# Designing a minibinder for a Streptomyces WYL domain protein

How can a small protein hold a surface where exposed hydrocarbon lies among charged and polar groups? It must cover the greasy side chains while leaving their neighbours access to water or hydrogen-bonding partners. That is the problem posed by this WYL domain-containing protein from Streptomyces.

The target sequence is: MRITSRQTSTRTRTRTLADLIRSMDRRQAVTITYAPAGEEETVRTIEVHDIRTTEDGHIVVIAMCRLRGAERQFRIDDIAAYTLHRKAFAL

The starting binder, 84 residues long, is: QIIIFMFEFKGEKGIEYAIIIYDPKKNLWYLAFLEREKGKWKLISSSKISSKTAKLLIKIFRKQYKSYKIFKDVKDLDVEKIIQ

Structure prediction before any mutation:
Amino acid sequence: MRITSRQTSTRTRTRTLADLIRSMDRRQAVTITYAPAGEEETVRTIEVHDIRTTEDGHIVVIAMCRLRGAERQFRIDDIAAYTLHRKAFAL
Amino acid sequence: QIIIFMFEFKGEKGIEYAIIIYDPKKNLWYLAFLEREKGKWKLISSSKISSKTAKLLIKIFRKQYKSYKIFKDVKDLDVEKIIQ
């Protein structure tokens, strides 16, 4: 299976959002570089379950984090880069 | 009868467009990213999407962009290249 690698900045939020929603629809895992302000950058492989907006206009990705085996929330603006996996994930 | 939802945004190297296309004859939805270069449309990427994905994208894009446009036809855009 082919893995597509892509570097995305926060200025391309629209493309990131579309890719993550498609990954949820296609049940594709995503490896993200997560870089929240004031915190150490991490690399996580996640399985997107939902995407929500807040009243303040923030977009939050709700995903199973494979490393921790638990559902977490990731701010889309803190995703510095991502790679879409072609294999479907199992629940 | 094709319906086009168009959203303009600032991309990395200039203005880009996200369009969501509904073809009611086939009951299929498509997502495409475009830029406008020298008076011509340049297709960056396209794919089929589910109706659930299309509706969620429209909902979120509307909140992120205060104005969007719905078209049945877009000048100089070759829709058939996107939906083929």

All structures and effects here come from computer prediction, and none has been confirmed by experiment.

The binder lays a sheet and its first helix against a target helix bearing Thr14, Arg15, Leu17, Ala18, Ile21, Arg22 and Asp25. The binder's helix also reaches the target's strand residues Ile51, Thr53 and Ile59. Every change is made in the binder, and each variant is compared with the parent sequence, the best design so far.

## The binder's first helix and its surroundings

Which binds the target more strongly, the starting design or a variant with Thr53 to Ala and Asp78 to Asn? The variant is predicted to be stronger, and becomes the parent sequence. The binder's helical Thr53 packs against the target's Ile21 and Asp25 and hydrogen-bonds to the latter, whereas alanine only grazes them. Meanwhile, the binder's Ile60 gains contact with the target's Ile59. Asp78 and its replacement lie off the interface. A smaller residue may let the helix settle closer, though neither change is tested alone.

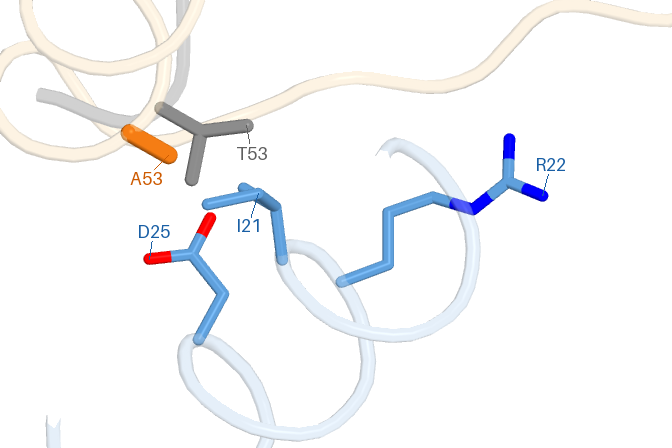
Thr53 to Ala beside the target's Ile21, Arg22 and Asp25, with the old side chain gray, the new one orange and target residues blue. In every panel, a dashed line is a polar contact in that particular model; the description keeps to bonds found in a majority of the models.

Does combining Ile44 to Phe, Phe61 to His and Tyr65 to Thr improve affinity? No, predicted affinity drops. Histidine keeps the helix packed against the target's Thr14 and Leu17 and adds a hydrogen bond to Thr14. However, threonine in the following loop loses the bond that Tyr65 makes to Thr14, and phenylalanine on the fourth strand loses Ile44's packing against the target's Arg15. The losses seem to outweigh the gain.

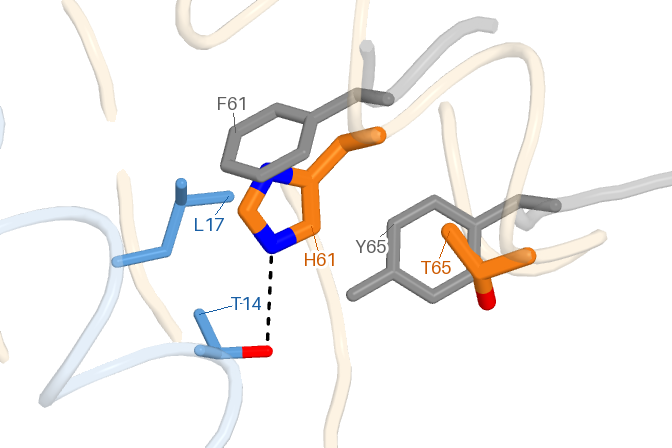
Phe61 to His and Tyr65 to Thr near the target's Thr14 and Leu17.

Is a variant with Leu56 to Asp and Leu57 to Glu worth pursuing? No, it is predicted to bind far worse, and cannot be placed reliably on the target. Both helical leucines cover the target's Ile21, and Leu57 also touches Leu17. Carboxylates there would probably have to shed water without finding a compensating charge.

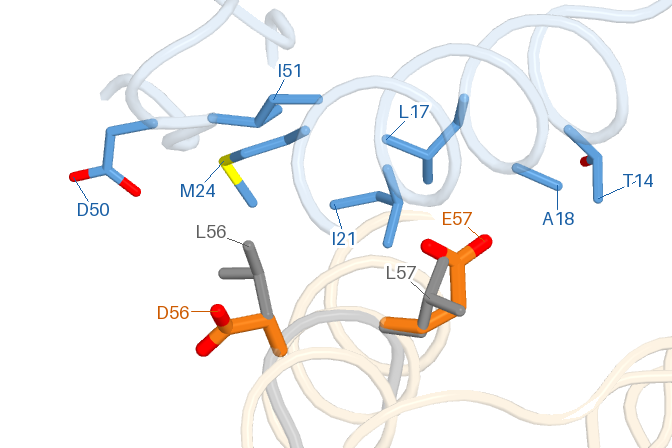
Leu56 to Asp and Leu57 to Glu, laid onto the parent's pose near the target's Leu17, Ile21 and Met24.

What happens to affinity when Leu56 to Tyr and Tyr65 to Ala are introduced? Predicted affinity falls sharply, and the binding arrangement becomes uncertain. Alanine cannot supply Tyr65's hydrogen bond to the target's Thr14, and a rigid ring may fit poorly where leucine meets the target's Ile21. Either could be responsible.

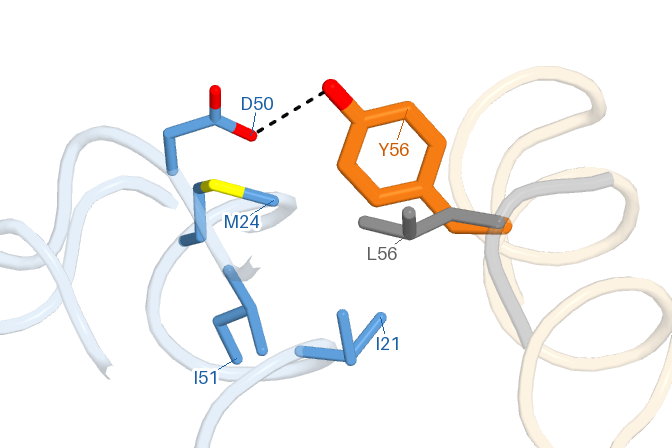
Leu56 to Tyr near the target's Ile21, Met24, Asp50 and Ile51.

Do Leu56 to Phe, Ile60 to Val, Phe61 to Met and Tyr65 to Arg together compromise binding? Yes, predicted binding is much weaker, with no dependable model of the complex. The parent's helical residues here cover the target's Leu17, Ile21, Ile51 and Ile59, and their replacements are all still hydrophobic, so shape may matter as much as greasiness. Tyr65's hydroxyl is also removed again, leaving the cause unresolved.

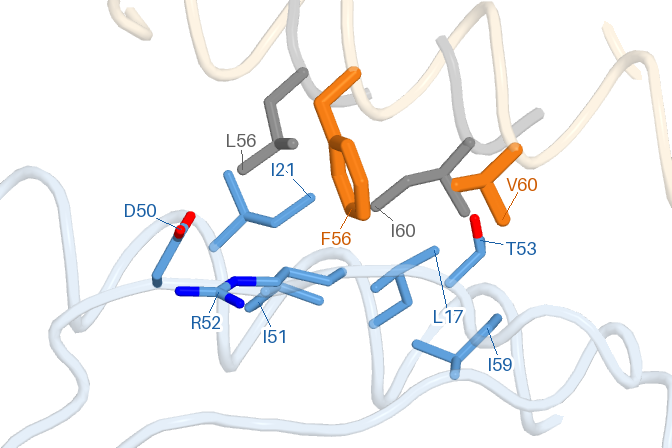
Ile60 to Val and Leu56 to Phe near the target's Leu17, Ile21, Ile51 and Ile59.

How does a variant with Trp41 to Leu, Phe61 to Tyr, Gln64 to Asn and Ile82 to Val rank against the parent sequence? It appears stronger in the prediction, and all four changes are carried forward. Tyr61 retains the ring's packing on the target's Thr14 and Leu17 while adding a hydrogen bond to the Thr14 backbone. Asn64, also in the helix, keeps glutamine's bond to the target's Arg13 but loses its reach to Gly57 and Ile59. Binder positions 41 and 82 make no lasting contact. The added hydroxyl is a plausible, though unisolated, source of the gain.

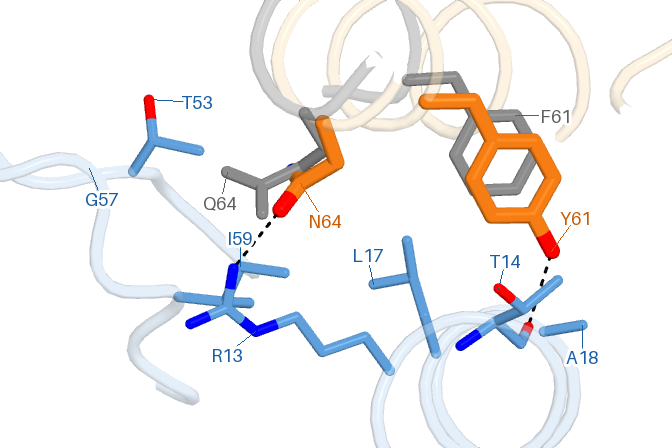
Gln64 to Asn and Phe61 to Tyr near the target's Arg13, Thr14, Leu17 and Ile59.

## The binder's sheet, loops and adjoining helix

Does affinity improve with Lys10 to Glu, Glu16 to Asn, Leu31 to Phe and Leu57 to Val? No, the computed affinity drops steeply. On the second strand, neutral asparagine loses Glu16's salt bridge to the target's Arg15, although the binder's Glu35 picks one up. Valine keeps the target's Ile21 but no longer reaches Leu17 or Ala18. Phe31, on the third strand, adds contact with Ala18 and a backbone bond to the target's Arg22, while binder position 10 stays peripheral. New contacts evidently do not guarantee a better design.

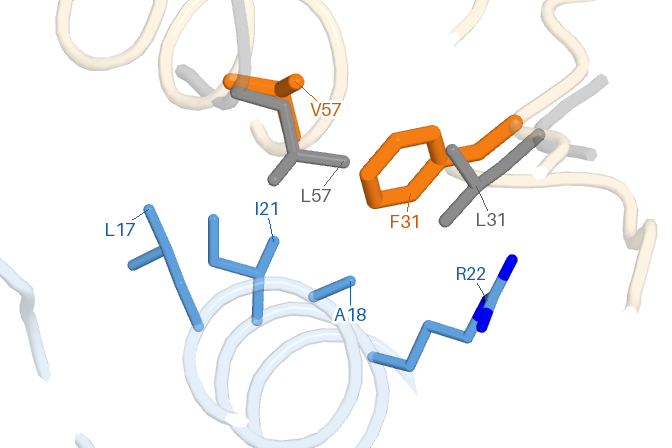
Leu57 to Val and Leu31 to Phe near the target's Leu17, Ala18, Ile21 and Arg22.

Is there a case for pursuing Phe9 to Tyr, Gly11 to Asp and Lys48 to Gln? No, this variant is expected to bind worse. The first-strand ring moves from the target's Thr14 to its Thr10 and Arg11. The new loop aspartate pairs with Arg11, but the binder's Glu12 loses its own salt bridge there, and Asn64 loses its bond to the target's Arg13. Binder position 48 only brushes the target's Arg26 either way. The new charge pair seems merely to replace an old one.

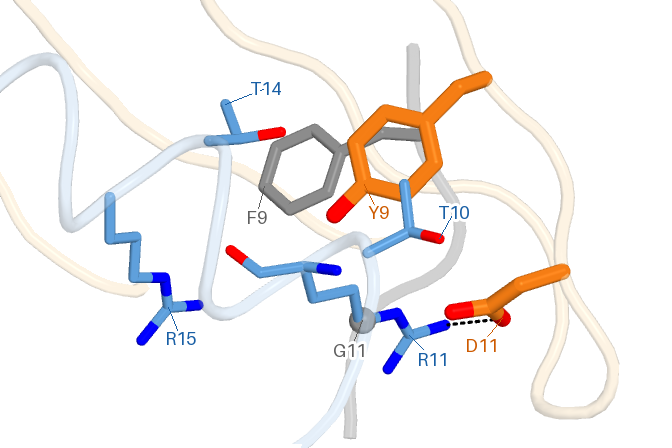
Phe9 to Tyr and Gly11 to Asp near the target's Thr10, Arg11, Thr14 and Arg15.

What becomes of affinity with Phe9 to Met, Lys10 to Ile and Phe33 to Tyr? It falls a long way in the prediction, which finds no convincing placement. In the parent, Phe9 rests on the target's Thr14, Lys10 is marginal, and third-strand Phe33 lies against the target's Arg15 and Ala18. An added hydroxyl might crowd that last spot, but the old contacts cannot settle the matter.

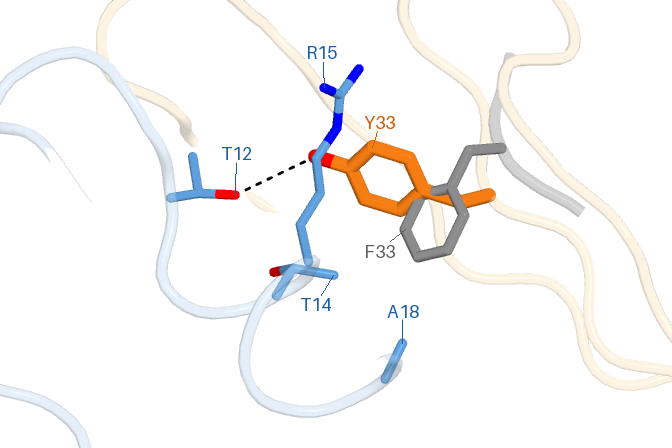
Phe33 to Tyr near the target's Thr12, Thr14, Arg15 and Ala18.

Is binding compromised by Glu12 to Lys, Glu16 to Leu and Tyr61 to Lys? Yes, severely according to the prediction, which leaves the binder's position in doubt. The changes remove the acids paired with the target's Arg11 and Arg15, along with the ring on its Thr14 and Leu17. Adding positive charge beside so many arginines is probably unhelpful too.

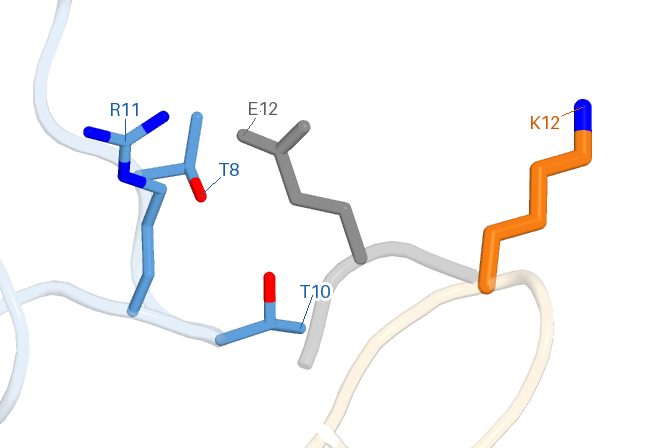
Glu12 to Lys, laid onto the parent's pose near the target's Thr8, Thr10 and Arg11.

Which is stronger, the parent sequence or a variant with Phe9 to Ile, Phe33 to Asp, Ile44 to Asp and Ile49 to Arg? The parent is predicted to bind far more strongly, and the variant has no trustworthy docked structure. Acids might seem suited to the target's Arg15, but Phe33 and Ile44 meet it through packing, which short, charged aspartates would do poorly. The loop change puts arginine where isoleucine touches the target's Arg22, inviting repulsion, and the ring on the target's Thr14 goes too.

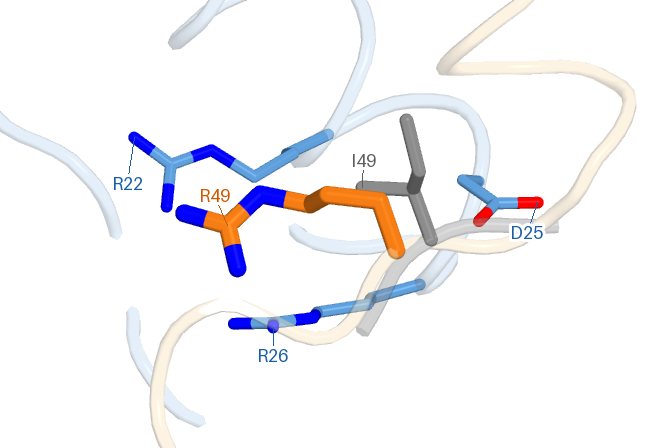
Ile49 to Arg, laid onto the parent's pose near the target's Arg22, Asp25 and Arg26.

## Where helix and sheet flank the target's helix

Do Ala53 to Leu, Ile60 to Val and Tyr65 to Glu raise affinity? No, modelled affinity drops greatly, and no clear binding geometry emerges. Leucine adds bulk where alanine sits against the target's Asp25, and glutamate replaces the tyrosine that both packs on and bonds to the target's Thr14. Valine trims the side chain facing the target's Leu17, Ile51 and Ile59. Their separate effects cannot be read from this variant.

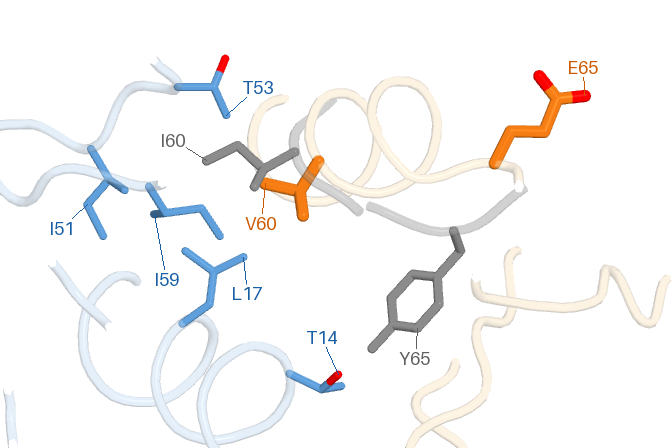
Ile60 to Val and Tyr65 to Glu, laid onto the parent's pose near the target's Thr14, Leu17, Ile51 and Ile59.

Is the variant with Phe33 to Val and Lys59 to Arg worth taking further? Not for binding, which is predicted to be about the same, so the parent stays. Valine hardly reaches the target's Arg15 and Ala18, but the binder's Leu31 takes up contact with Ala18. The binder's helical position 59 has no stable contact before or after. The ring at position 33 therefore looks dispensable, perhaps because a neighbour compensates.

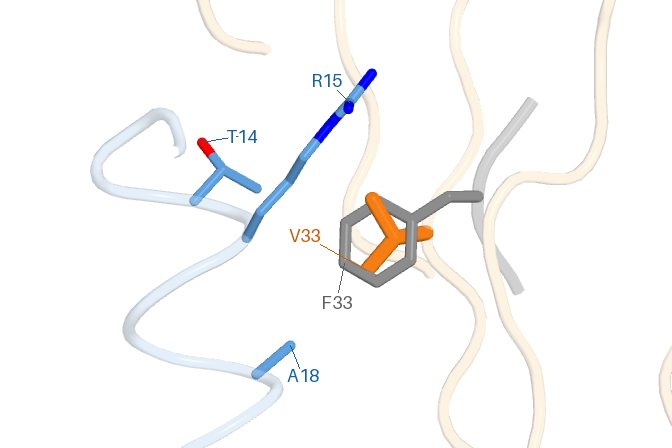
Phe33 to Val beside the target's Thr14, Arg15 and Ala18.

What do Ile4 to Val, Phe33 to Val and Leu57 to Ala do to affinity? Predicted affinity rises, making this the new parent sequence. Val33 now packs on the target's Thr14, and first-strand position 4 remains off the interface. Alanine gives up most of Leu57's contact with the target's Leu17, Ala18 and Ile21. In exchange, the binder's Leu31 packs on Ala18 and Ile21 and forms a backbone hydrogen bond to the target's Arg22. The smaller side chains together may let the target's helix nestle against the sheet. Shrinking position 57 is no general recipe, since valine there belongs to a much weaker variant.

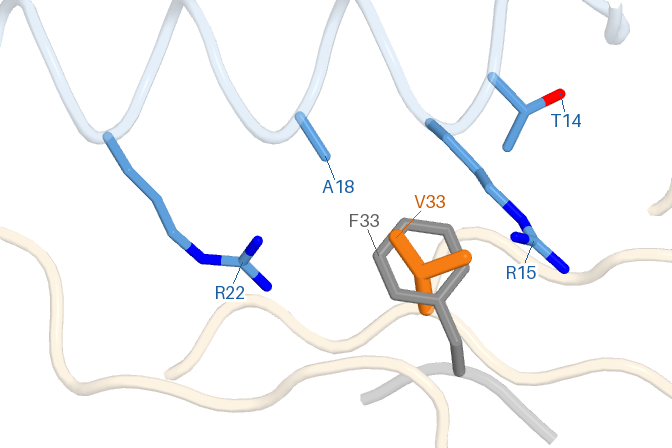
Phe33 to Val among the target's Thr14, Arg15, Ala18 and Arg22.

Does binding suffer with Phe9 to Asn, Glu12 to Met and Ser50 to Asn? No, predicted binding is intact but no better, and the changes are not kept. Asn9 loses the ring's contact with the target's Thr14, while binder position 12 remains marginal. In the loop before the helix, Asn50 preserves serine's backbone and side-chain hydrogen bonds to the target's Asp25 and adds some packing. Either small polar residue seems able to serve there.

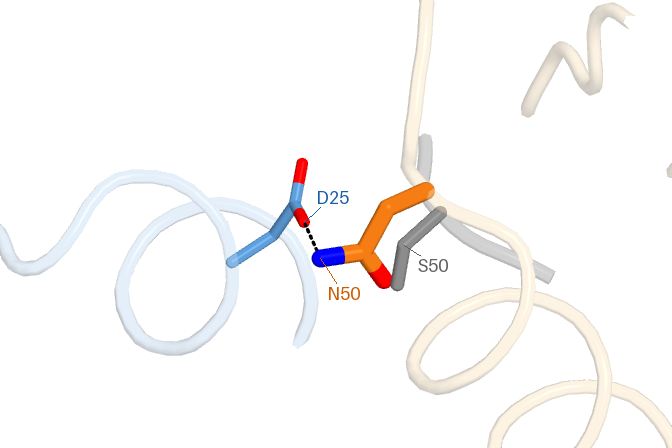
Ser50 to Asn beside the target's Asp25.

Which ranks higher, the parent sequence or a variant with Phe9 to Thr, Ser46 to Thr and Ile60 to Val? The variant has the stronger predicted binding and becomes the parent. Thr9 only skims the target's Thr14, and fourth-strand position 46 remains at the fringe of its Arg22. Val60 keeps the target's Leu17, Ile51 and Ile59 but releases Arg52. These contacts do not explain the gain. They do show valine fitting here, so its presence in earlier weak variants is no verdict on it.

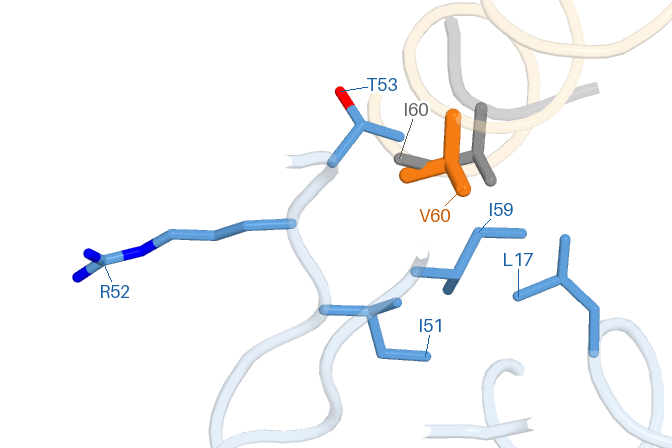
Ile60 to Val among the target's Leu17, Ile51, Arg52, Thr53 and Ile59.

Would Glu16 to Gln, Glu35 to Tyr and Tyr61 to Leu improve affinity? No, predicted affinity drops markedly. Glutamine loses the hydrogen bond Glu16 now makes to the target's Thr14, and tyrosine on the third strand loses Glu35's salt bridge to the target's Arg15. Leucine still touches the target's Leu17 but cannot make Tyr61's bonds to the backbone of Thr14 and Ala18. The binder's Tyr65 also lets go of Thr14. A new bond from the binder's Thr9 to Thr14 apparently cannot replace this network.

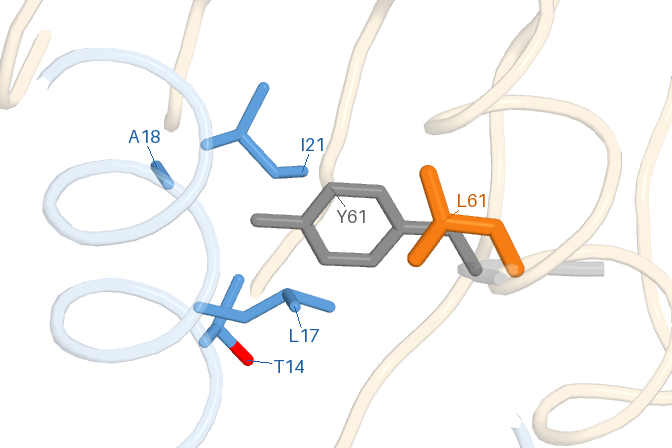
Tyr61 to Leu near the target's Thr14, Leu17, Ala18 and Ile21.

## The whole interface

The best design is the one completed by Phe9 to Thr, Ser46 to Thr and Ile60 to Val. Its interface is modelled with confidence, and its predicted binding is far better than the starting design's.

Its sequence is: QIIVFMFETKGEKGIEYAIIIYDPKKNLWYLAVLEREKGKLKLISTSKISSKAAKLAIKVYRKNYKSYKIFKDVKDLNVEKVIQ

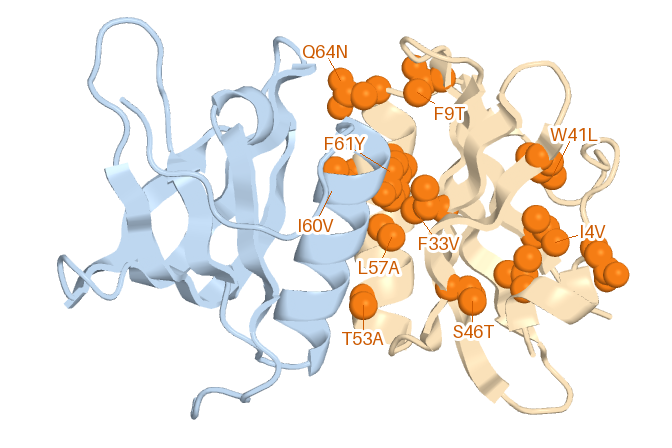
The final complex, with the target pale blue, the binder pale orange and side chains that differ from the start as orange spheres.

The predictions favor aliphatic cover for the target's hydrophobic patch: the binder's Leu31 on Ala18 and Ile21, Leu56 on Met24 and Ile51, and Val60 on Leu17, Ile51 and Ile59. Small residues at binder positions 33, 53 and 57 suit this arrangement, and position 9 needs no ring.

Around the target's Thr14, they favor the binder's Tyr61 and Tyr65, which combine packing with hydrogen bonding, together with Glu16. The target's Arg15 takes an acid at binder position 35 and packing from Ile44. Small polar binder residues serve the remaining edge, with Ser45 and Ser47 bonding to the target's Arg22, and serine or asparagine at position 50 bonding to its Asp25.

The predictions argue against charges at the binder's packing positions, rings at position 56, added positive charge near the target's arginines, and replacing Glu16, Tyr61 or Tyr65. Because the changes come in groups, these are preferences inferred from combinations, and all await experiment.